Substitutions in a minibinder against a Porphyromonas 4'-phosphopantetheinyl transferase superfamily protein

The binder covers a surface of loops and adjoining strands, where exposed phenylalanines and prolines lie between charged side chains. This surface belongs to a 4'-phosphopantetheinyl transferase superfamily protein from Porphyromonas, possibly a single domain of it. All structures and effects described here are model predictions, plausible but untested by experiment.

Target sequence: MFPRPRDDRGRVKAYTLLITQLGKGVTRRAAEEKAEQRLFGGALIHDSSGKPLLDRSPFLAVSISHSHHWLTALIVPFGIPAGIDIEEKALQAERTLERYSTETERKLLIRDGLSPLHLWTAKEALYKAFSKDLSKGVNQIIFEGVDKFAVHLDDGKTEYQLIEWIEWQGALIAHNIVVGKLKIEEV

Starting binder, a helical minibinder of 90 residues: MSEEEKKEKEELEELVEELKAFKEELKIVEEAMKTMSDKRKIRTAKQSIKFIENTIKKHEDKGVSPELIKEFKELLERQKKKLEEVEKEQ

Backbone model:
């Protein structure tokens, strides 16, 4: 009997941030499917491109990320650019830092006491949030210091975004929905 | 009340609550649209129109509240006008 992150009528609510533990002893795919079932009770489907959708909540959108031990999900009204990323291991982000950052961004990371993993998770979250408008990838996403990012869209416009980072039992989560200061809910 | 009548009442109440939830979600979408780029406004409006049309079609034949259905028809018209306005500015 799991409490679900839903109202008393079984609906997933907008502006919800969820996390659940991935099981062991099964394939990665099977663990993810069980975690998705735990969070959404079968309401999560995938379209032909593999994008997750909430079948029972047509006016909501979902962003999902998983790490070795965790699956996390962010639910917002559709149309709002929203993304989430979770990572447990920093080494690859450290090794590849120059591939996804400018010298200016690296200096800002040092100034602000942030790690390469902070930058990487933020850029992955924002890439998910704006992917249809980012044909050149994470290099269109520029860290401007503290928690602020400039997202340079394909049409030449720039959208500014804030990132919240959450430390969760050795994992780092980044997401861009900071209005109202979402609380992470473990299921 | 019979068990059949009790079940029918519960199903209708769930349907009404579903429509109320959709209305609240759509209001949040409309507010969010105010700060969207024109490209995103167009995508969001088209998706909203499609979902509202499907919602009306699904529920109109089920004997759900005529007032709620009327509200969704008004929401549909509003979204259609918003789409038209943004497309004219393209």
């Amino acid at each position: 009997m799991f409490p679900r992150p839903r109202d008393d009528r079984g609906r997933v609510k907008a502006y919800t941030l969820l996390i659940t533990q991935l099981g062991k002893g099964v394939t990665r795919r099977a663990a993810e499917e069980k975690a998705e079932q735990r969070l959404f009770g079968g309401a999560l489907i995938h379209d032909s491109s593999g994008k997750p959708l909430l079948d029972r909540s047509p006016f909501l959108a979902v962003s999902i990320s998983h790490s070795h031990h965790w699956l996390t999900a962010l639910i917002v009204p559709f149309g709002i650019p929203a993304g989430i990323d979770i990572e447990e291991k920093a080494l690859q982000a450290e090794r590849t830092l120059e591939r996804y950052s400018t010298e200016t961004e690296r200096k800002l990371l040092i100034r602000d006491g942030l790690s390469p993993l902070h930058l990487w998770t933020a850029k992955e979250a924002l890439y998910k949030a704006f992917s249809k408008d980012l044909s050149k990838g994470v290099n269109q996403i520029i860290f401007e210091g503290v928690d602020k990012f400039a997202v340079h869209l394909d049409d030449g416009k720039t959208e500014y975004q804030l990132i919240e980072w959450i430390e969760w039992q050795g994992a780092l989560i980044a997401h861009n929905i900071v209005v109202g200061k979402l609380k992470i809910e473990e299921v | 009340m019979s068990e059949e009548e009790k079940k029918e009442k519960e199903e209708l109440e769930e349907l009404v609550e579903e429509l109320k939830a959709f209305k609240e979600e759509l209001k949040i979408v409309e507010e969010a649209m105010k700060t969207m780029s024109d490209k995103r406004k167009i995508r969001t409006a088209k998706q909203s129109i499609k979902f509202i049309e499907n919602t009306i079609k699904k529920h109109e034949d089920k004997g759900v509240s005529p007032e709620l259905i009327k509200e969704f028809k008004e929401l549909l018209e509003r979204q259609k006008k918003k789409l038209e306005e943004v497309e004219k500015e393209q």

At the outset, the binder's first two helices rest on the target loops carrying P58 and F59 and running from F78 to P81. Each round alters the running best, initially the starting design. Substitutions are always in the binder, and target residues are identified as such.

Round 1. Status of E14→D: predicted affinity about the same as that of the running best. Neither acid makes a steady target contact from this position in helix 1. Elsewhere, binder L26 moves from target F59 to F78, while binder F22 and I28 lose target P58 and P77, respectively. The substitution is not kept.

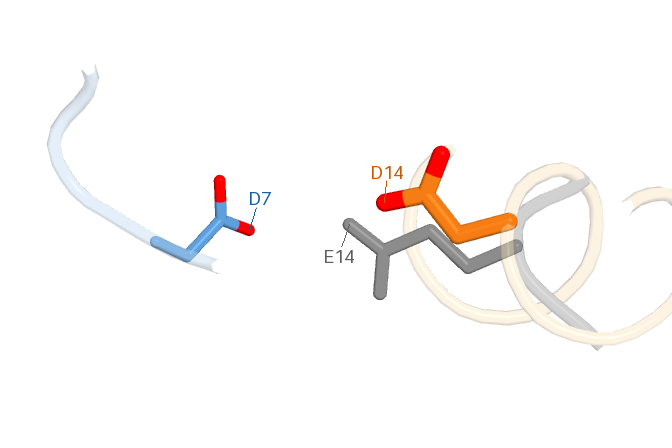
E14→D near target D7, with the old binder overlaid on the new pose; in close-ups the old side chain is gray, the new one orange and the target's residues blue. These views use one predicted model apiece and draw its polar contacts as dashes; the discussion ignores those that don't recur across predictions.

Round 2. The binder bearing M36→N is predicted to stick to the target far worse than the running best. M36, in the loop between helices 1 and 2, lies against target G79, whereas the variant cannot be placed reliably. Glycine leaves its backbone accessible, and a long, flexible, nonpolar methionine probably covers it better than a short polar amide. M36 stays.

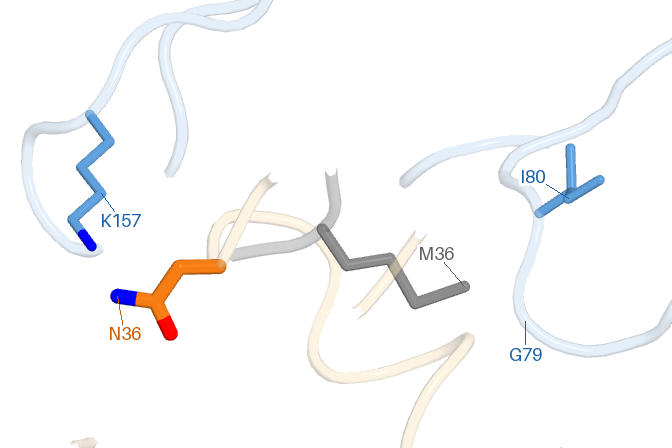
M36→N overlaid on the earlier pose, with target G79, I80 and K157.

Round 3. Mutant L26→K/K39→R/Q47→L; predicted target binding greatly diminished. In the running best, L26 in helix 1 touches target F59, while in helix 2 Q47 touches target F78 and K39 grazes target K132 and D133. The variant has no dependable binding mode and is dropped. Placing a charge against F59 is a plausible cost, although no substitution is isolated.

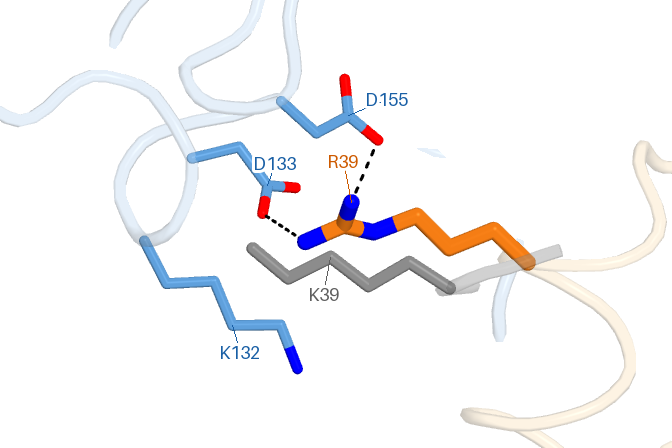
K39→R with target K132, D133 and D155.

Round 4. Status of E17→K/E25→R/M36→Q: predicted affinity sharply diminished versus the running best. E17 lies just within reach of target R11, and E25 rests on target F59 and L60. The variant finds no settled position and is discarded. Two charge reversals near a target arginine could be repulsive, but losing M36 from target G79 might suffice on its own.

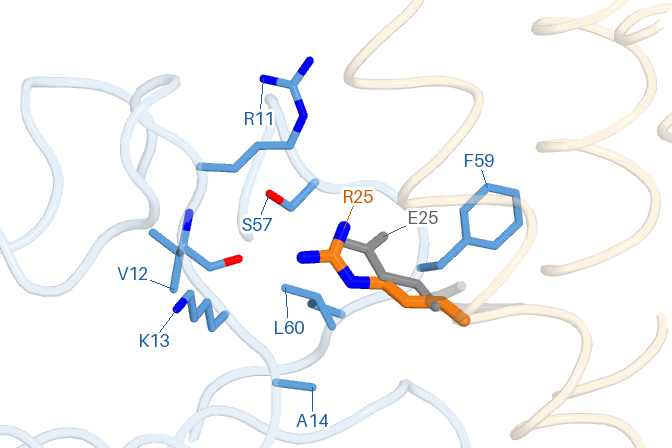
E25→R overlaid on the earlier pose, with target R11, A14, S57, F59 and L60.

Round 5. The binder bearing E17→Q/M36→I/F51→Y is expected to stick far worse than the running best. Its placement is uncertain, and it is not kept. F51, in helix 2, sits among target P58, F59 and F78, where a tyrosine hydroxyl may lack a partner. Isoleucine keeps position 36 nonpolar but is shorter and branched. Neither effect can be separated from neutralizing E17 near target R11.

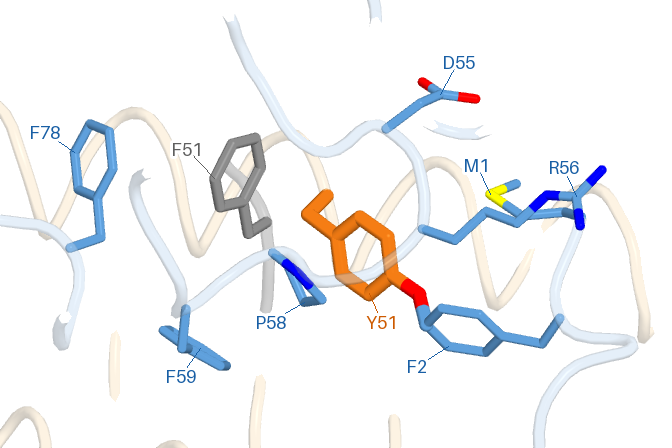
F51→Y with target R56, P58, F59 and F78.

Round 6. Mutant E14→D/E17→Q; predicted target binding enhanced. D14 still has no steady partner, and Q17 brushes target R11 much as E17 does, so the contacts do not explain the gain. E14→D alone makes no clear difference in round 1, which suggests a contribution from Q17 or from the pairing. Both substitutions enter the running best.

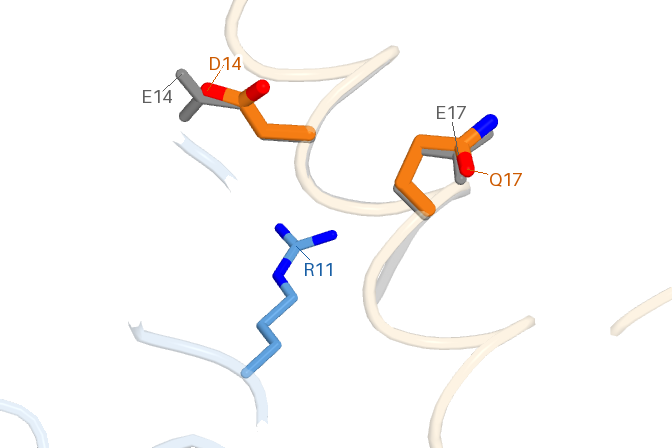
E14→D/E17→Q near target R11, with the old binder overlaid on the new pose.

Round 7. Status of E18→K/R40→L/F51→Y: predicted affinity greatly diminished versus the running best. R40, in helix 2, lies against target P81 and F130 and forms salt bridges with target D133 and E159, which leucine cannot do. K18 puts a positive charge where E18 grazes target R56, and Y51 again adds a hydroxyl to a nonpolar site. Any of these could explain why no reliable complex emerges. None is kept.

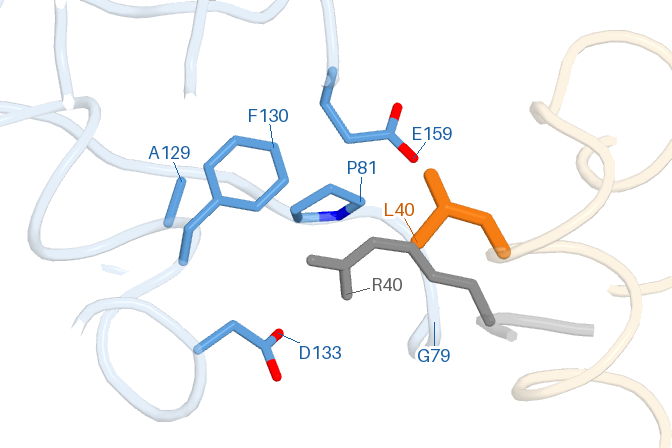
R40→L with target P81, F130, D133 and E159.

Round 8. The binder bearing E25→S/L26→I/S48→L is predicted to stick worse than the running best. E25 hydrogen-bonds to target S57 and touches F59 and L60; serine keeps only F59 and adds P77. I26 loses the hold that leucine has on target F59. L48, in helix 2, meets target F78 more fully than serine does, but this apparently fails to offset the losses along helix 1. The variant is set aside.

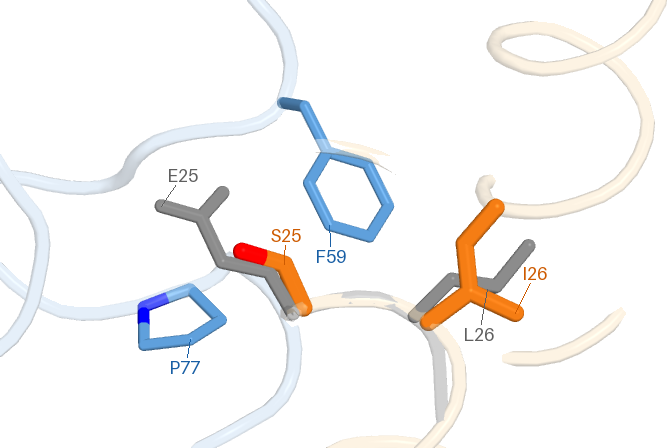
E25→S/L26→I near target F59 and P77, with the old binder overlaid on the new pose.

Round 9. Mutant E18→M/S37→A/R40→K; predicted target binding strongly diminished. The variant has no well-defined position and is dropped. M18 removes an acid near target R56, and A37 removes a loop hydroxyl close to target E159. Lysine preserves the charge at position 40 but lacks the broad, flat guanidinium group, which may help arginine span target D133 and E159 while lying against P81 and F130.

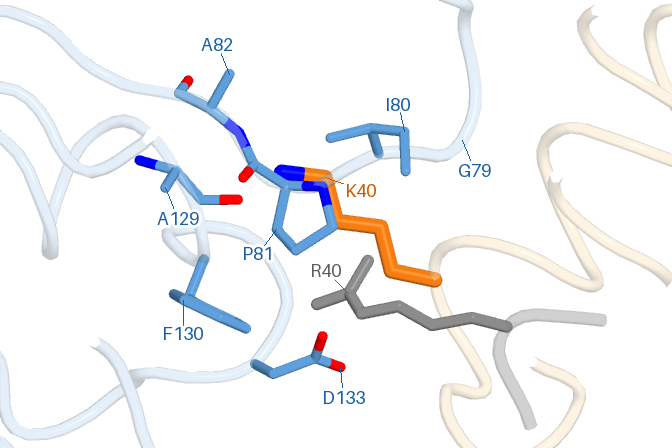
R40→K overlaid on the earlier pose, with target P81, F130 and D133.

Round 10. Status of S37→I/K39→R: predicted affinity far below that of the running best. S37 is only marginally in contact with target E159, while K39 forms a salt bridge with target D133. Arginine could in principle keep that bridge, yet the variant cannot be placed with confidence. A branched, nonpolar residue may disturb the binder loop, though K39→R also appears in the steep loss of round 3. Neither is kept.

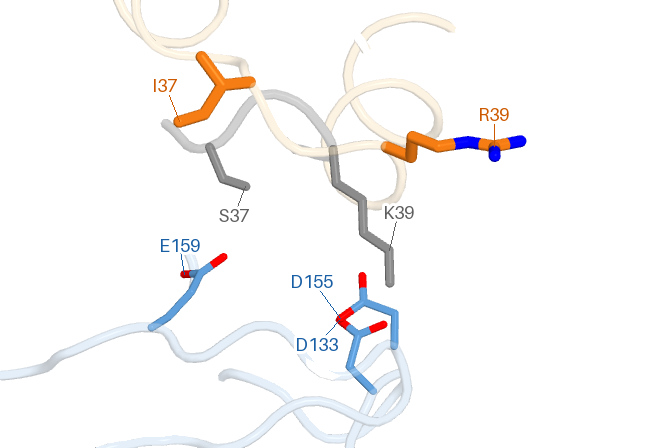
S37→I/K39→R overlaid on the earlier pose, with target D133, D155 and E159.

Round 11. The binder bearing E18→F/M36→D is expected to stick far worse than the running best. Phenylalanine removes the negative charge near target R56, and aspartate puts a charge where M36 covers target G79 and I80. No dependable complex is modelled, in line with every earlier replacement of M36, and the variant is dropped.

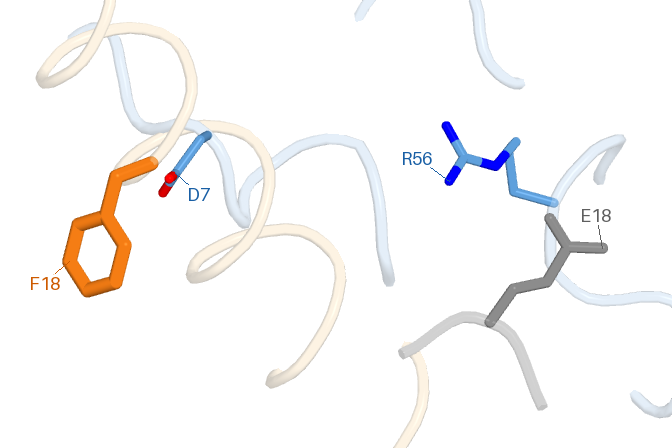
E18→F overlaid on the earlier pose, with target D7 and R56.

Round 12. Mutant K39→N/R40→Y/S48→F; predicted target binding diminished. N39 gives up the salt bridge to target D133 and touches target K157 instead. Y40 keeps the contacts with target P81 and F130, touches E159 and hydrogen-bonds to D133, but cannot form salt bridges. F48 reaches target F59 and F78. The added aromatic contact seems insufficient to repay the lost charge pairing, and the running best stands.

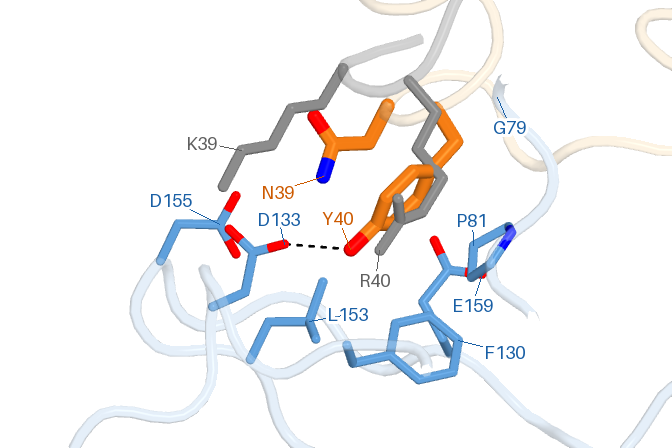
K39→N/R40→Y with target P81, F130, D133, D155 and E159.

Round 13. Status of E18→D: predicted affinity improved over the running best. Glutamate at this helix 1 position only skims target R56, whereas aspartate forms salt bridges with target R11 and R56. The charge is unchanged, so the shorter side chain probably positions its carboxylate better between the arginines. The gain belongs to this single substitution, which is carried forward.

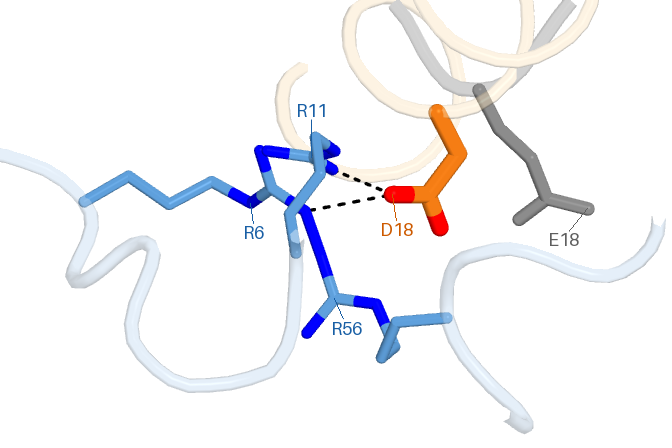
E18→D with target R6, R11 and R56.

Round 14. The binder bearing E10→I/A32→L/R40→H is predicted to stick far worse than the running best. E10 has no steady target contact. A32, in helix 1, fits against target P77 and I80, where leucine may be too large. Histidine, short and mostly neutral, is unlikely to reproduce the salt bridge from R40 to target E159. The variant has no reliable placement to distinguish these explanations and is discarded.

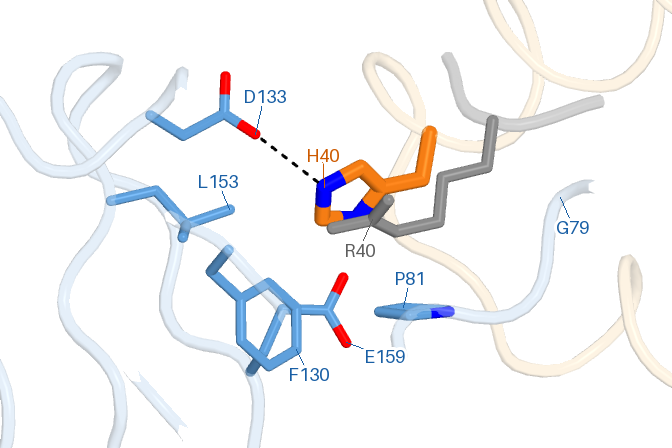
R40→H with target P81, F130, D133 and E159.

Round 15. Mutant F22→W/T44→V/F51→I; predicted target binding enhanced. W22, in helix 1, keeps the contacts with target P58 and F59 and adds a hydrogen bond to the backbone of target R56, which a phenylalanine side chain cannot make. V44 covers target F78 and G79 as threonine does, without the hydroxyl. I51 touches target F78 as well as P58 and F59. Binder I28 gains target Y15, while binder M36, K39 and R40 lose target I80, D133 and F130, respectively. A better fit around the phenylalanines plausibly outweighs these losses, and all three substitutions are kept, with the credit shared.

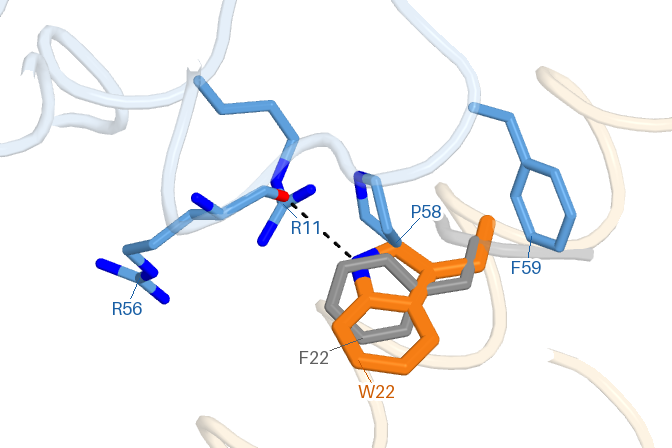
F22→W with target R11, R56, P58 and F59.

Round 16. Status of Q17→E: predicted affinity essentially retained from the running best. Q17 has no steady contact here, the restored glutamate only brushes target R11, and binder I28 loses target Y15. The charge at position 17 therefore seems to matter little in this background. Q17 stays.

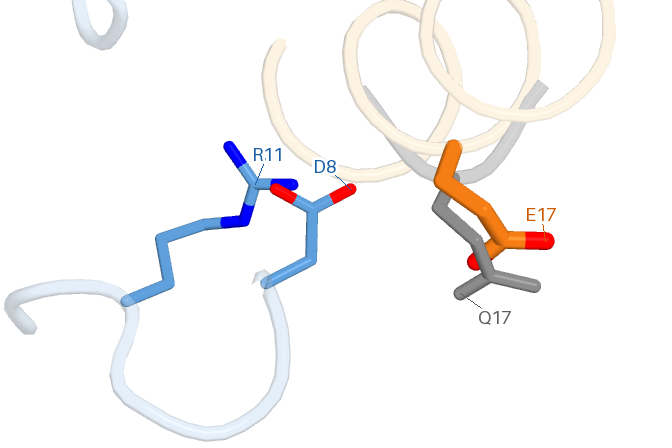
Q17→E with target D8 and R11.

Round 17. The binder bearing E25→L/L26→A/R40→Y is expected to stick far worse than the running best. L25 touches target F59 and L60 but loses the hydrogen bond to S57, and A26 no longer reaches target F59. Y40 trades the salt bridge with target E159 for contact with E159 and F130 and a hydrogen bond to D133. The binder shifts: its M36, S37 and K39 gain target I80, E159 and D133, respectively, but D18 and W22 lose their bonds to target R56, and A21 leaves target R11. Loosening of helix 1 probably contributes to the loss, and the variant is dropped.

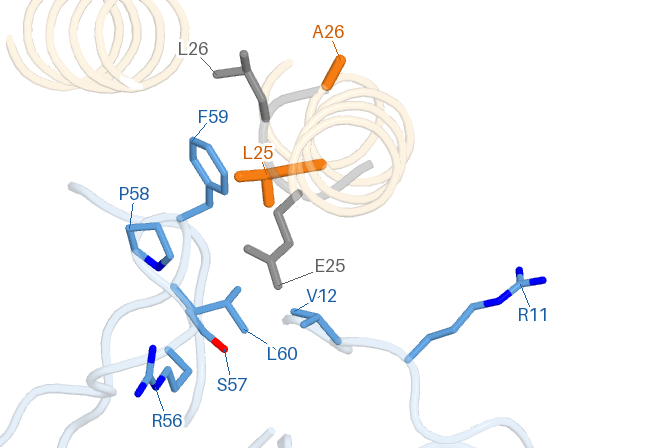
E25→L/L26→A with target R56, S57, P58, F59 and L60.

Round 18. Mutant A21→I/E25→D/L76→K; predicted target binding enhanced. I21 loses alanine's contact with target R11 and lightly touches R9 and S57. D25 keeps target L60 but gives up the hydrogen bond to S57, which thus appears dispensable. Position 76, in helix 3, has no steady target contact with either residue. The likeliest gain is indirect: binder D14 now engages target R56 through a salt bridge, a backbone hydrogen bond and close contact, although binder D18 loses target R11 and binder I28 loses target Y15. All three substitutions are carried forward, none individually credited.

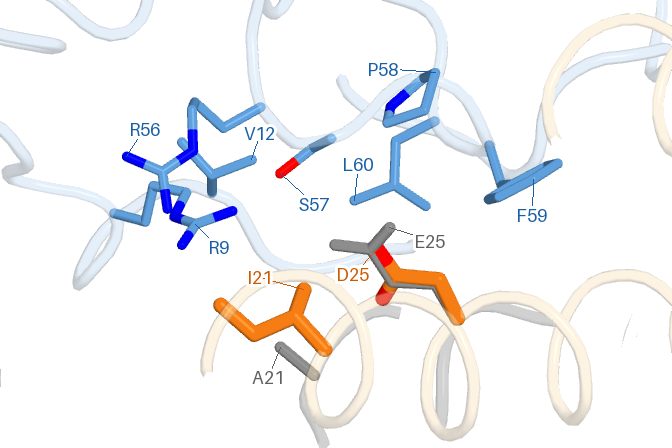
A21→I/E25→D with target R9, R56, S57, F59 and L60.

The best design overall is that of round 18, bearing E14→D/E17→Q/E18→D/A21→I/F22→W/E25→D/T44→V/F51→I/L76→K. It is predicted to bind far better than the starting design, and its interface is modelled with confidence.

Final sequence: MSEEEKKEKEELEDLVQDLKIWKEDLKIVEEAMKTMSDKRKIRVAKQSIKIIENTIKKHEDKGVSPELIKEFKELKERQKKKLEEVEKEQ

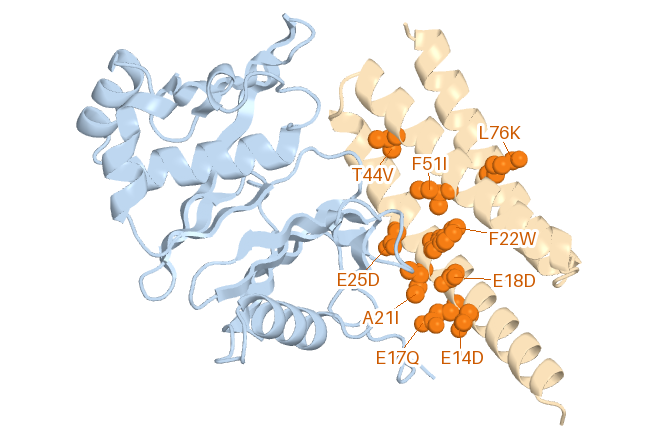
The final complex, with the target pale blue, the binder pale orange and side chains that differ from the start shown as orange spheres.

The predictions favor a nonpolar center with complementary charges on either side. Target P58, F59 and F78 are best covered by binder W22, L26, V29, V44, I51 and I52, with Q47 alongside; tryptophan also supplies a hydrogen bond to the target R56 backbone. Around target P77, G79 and I80, the favored binder residues are I28, a small A32 and the flexible M36.

On the basic side, the predictions favor short acids in helix 1: binder D14 and D18 both pair with target R56, and D18 also with target R9. Aspartate at 18 is the only substitution that improves predicted binding when tested alone. An acid is also favored at binder position 25, beside target L60. On the acidic side, binder K39 pairs with target D155, and binder R40 with target E159 while resting on P81.

The predictions argue against replacing binder M36, L26 or R40, removing the negative charge at 18 or 25, and introducing tyrosine at 51 or arginine at 39. Larger nonpolar residues at 48 add contact but do not rescue the variants that carry them. Apart from M36→N, these cautions rest on combined substitutions and are correspondingly less certain.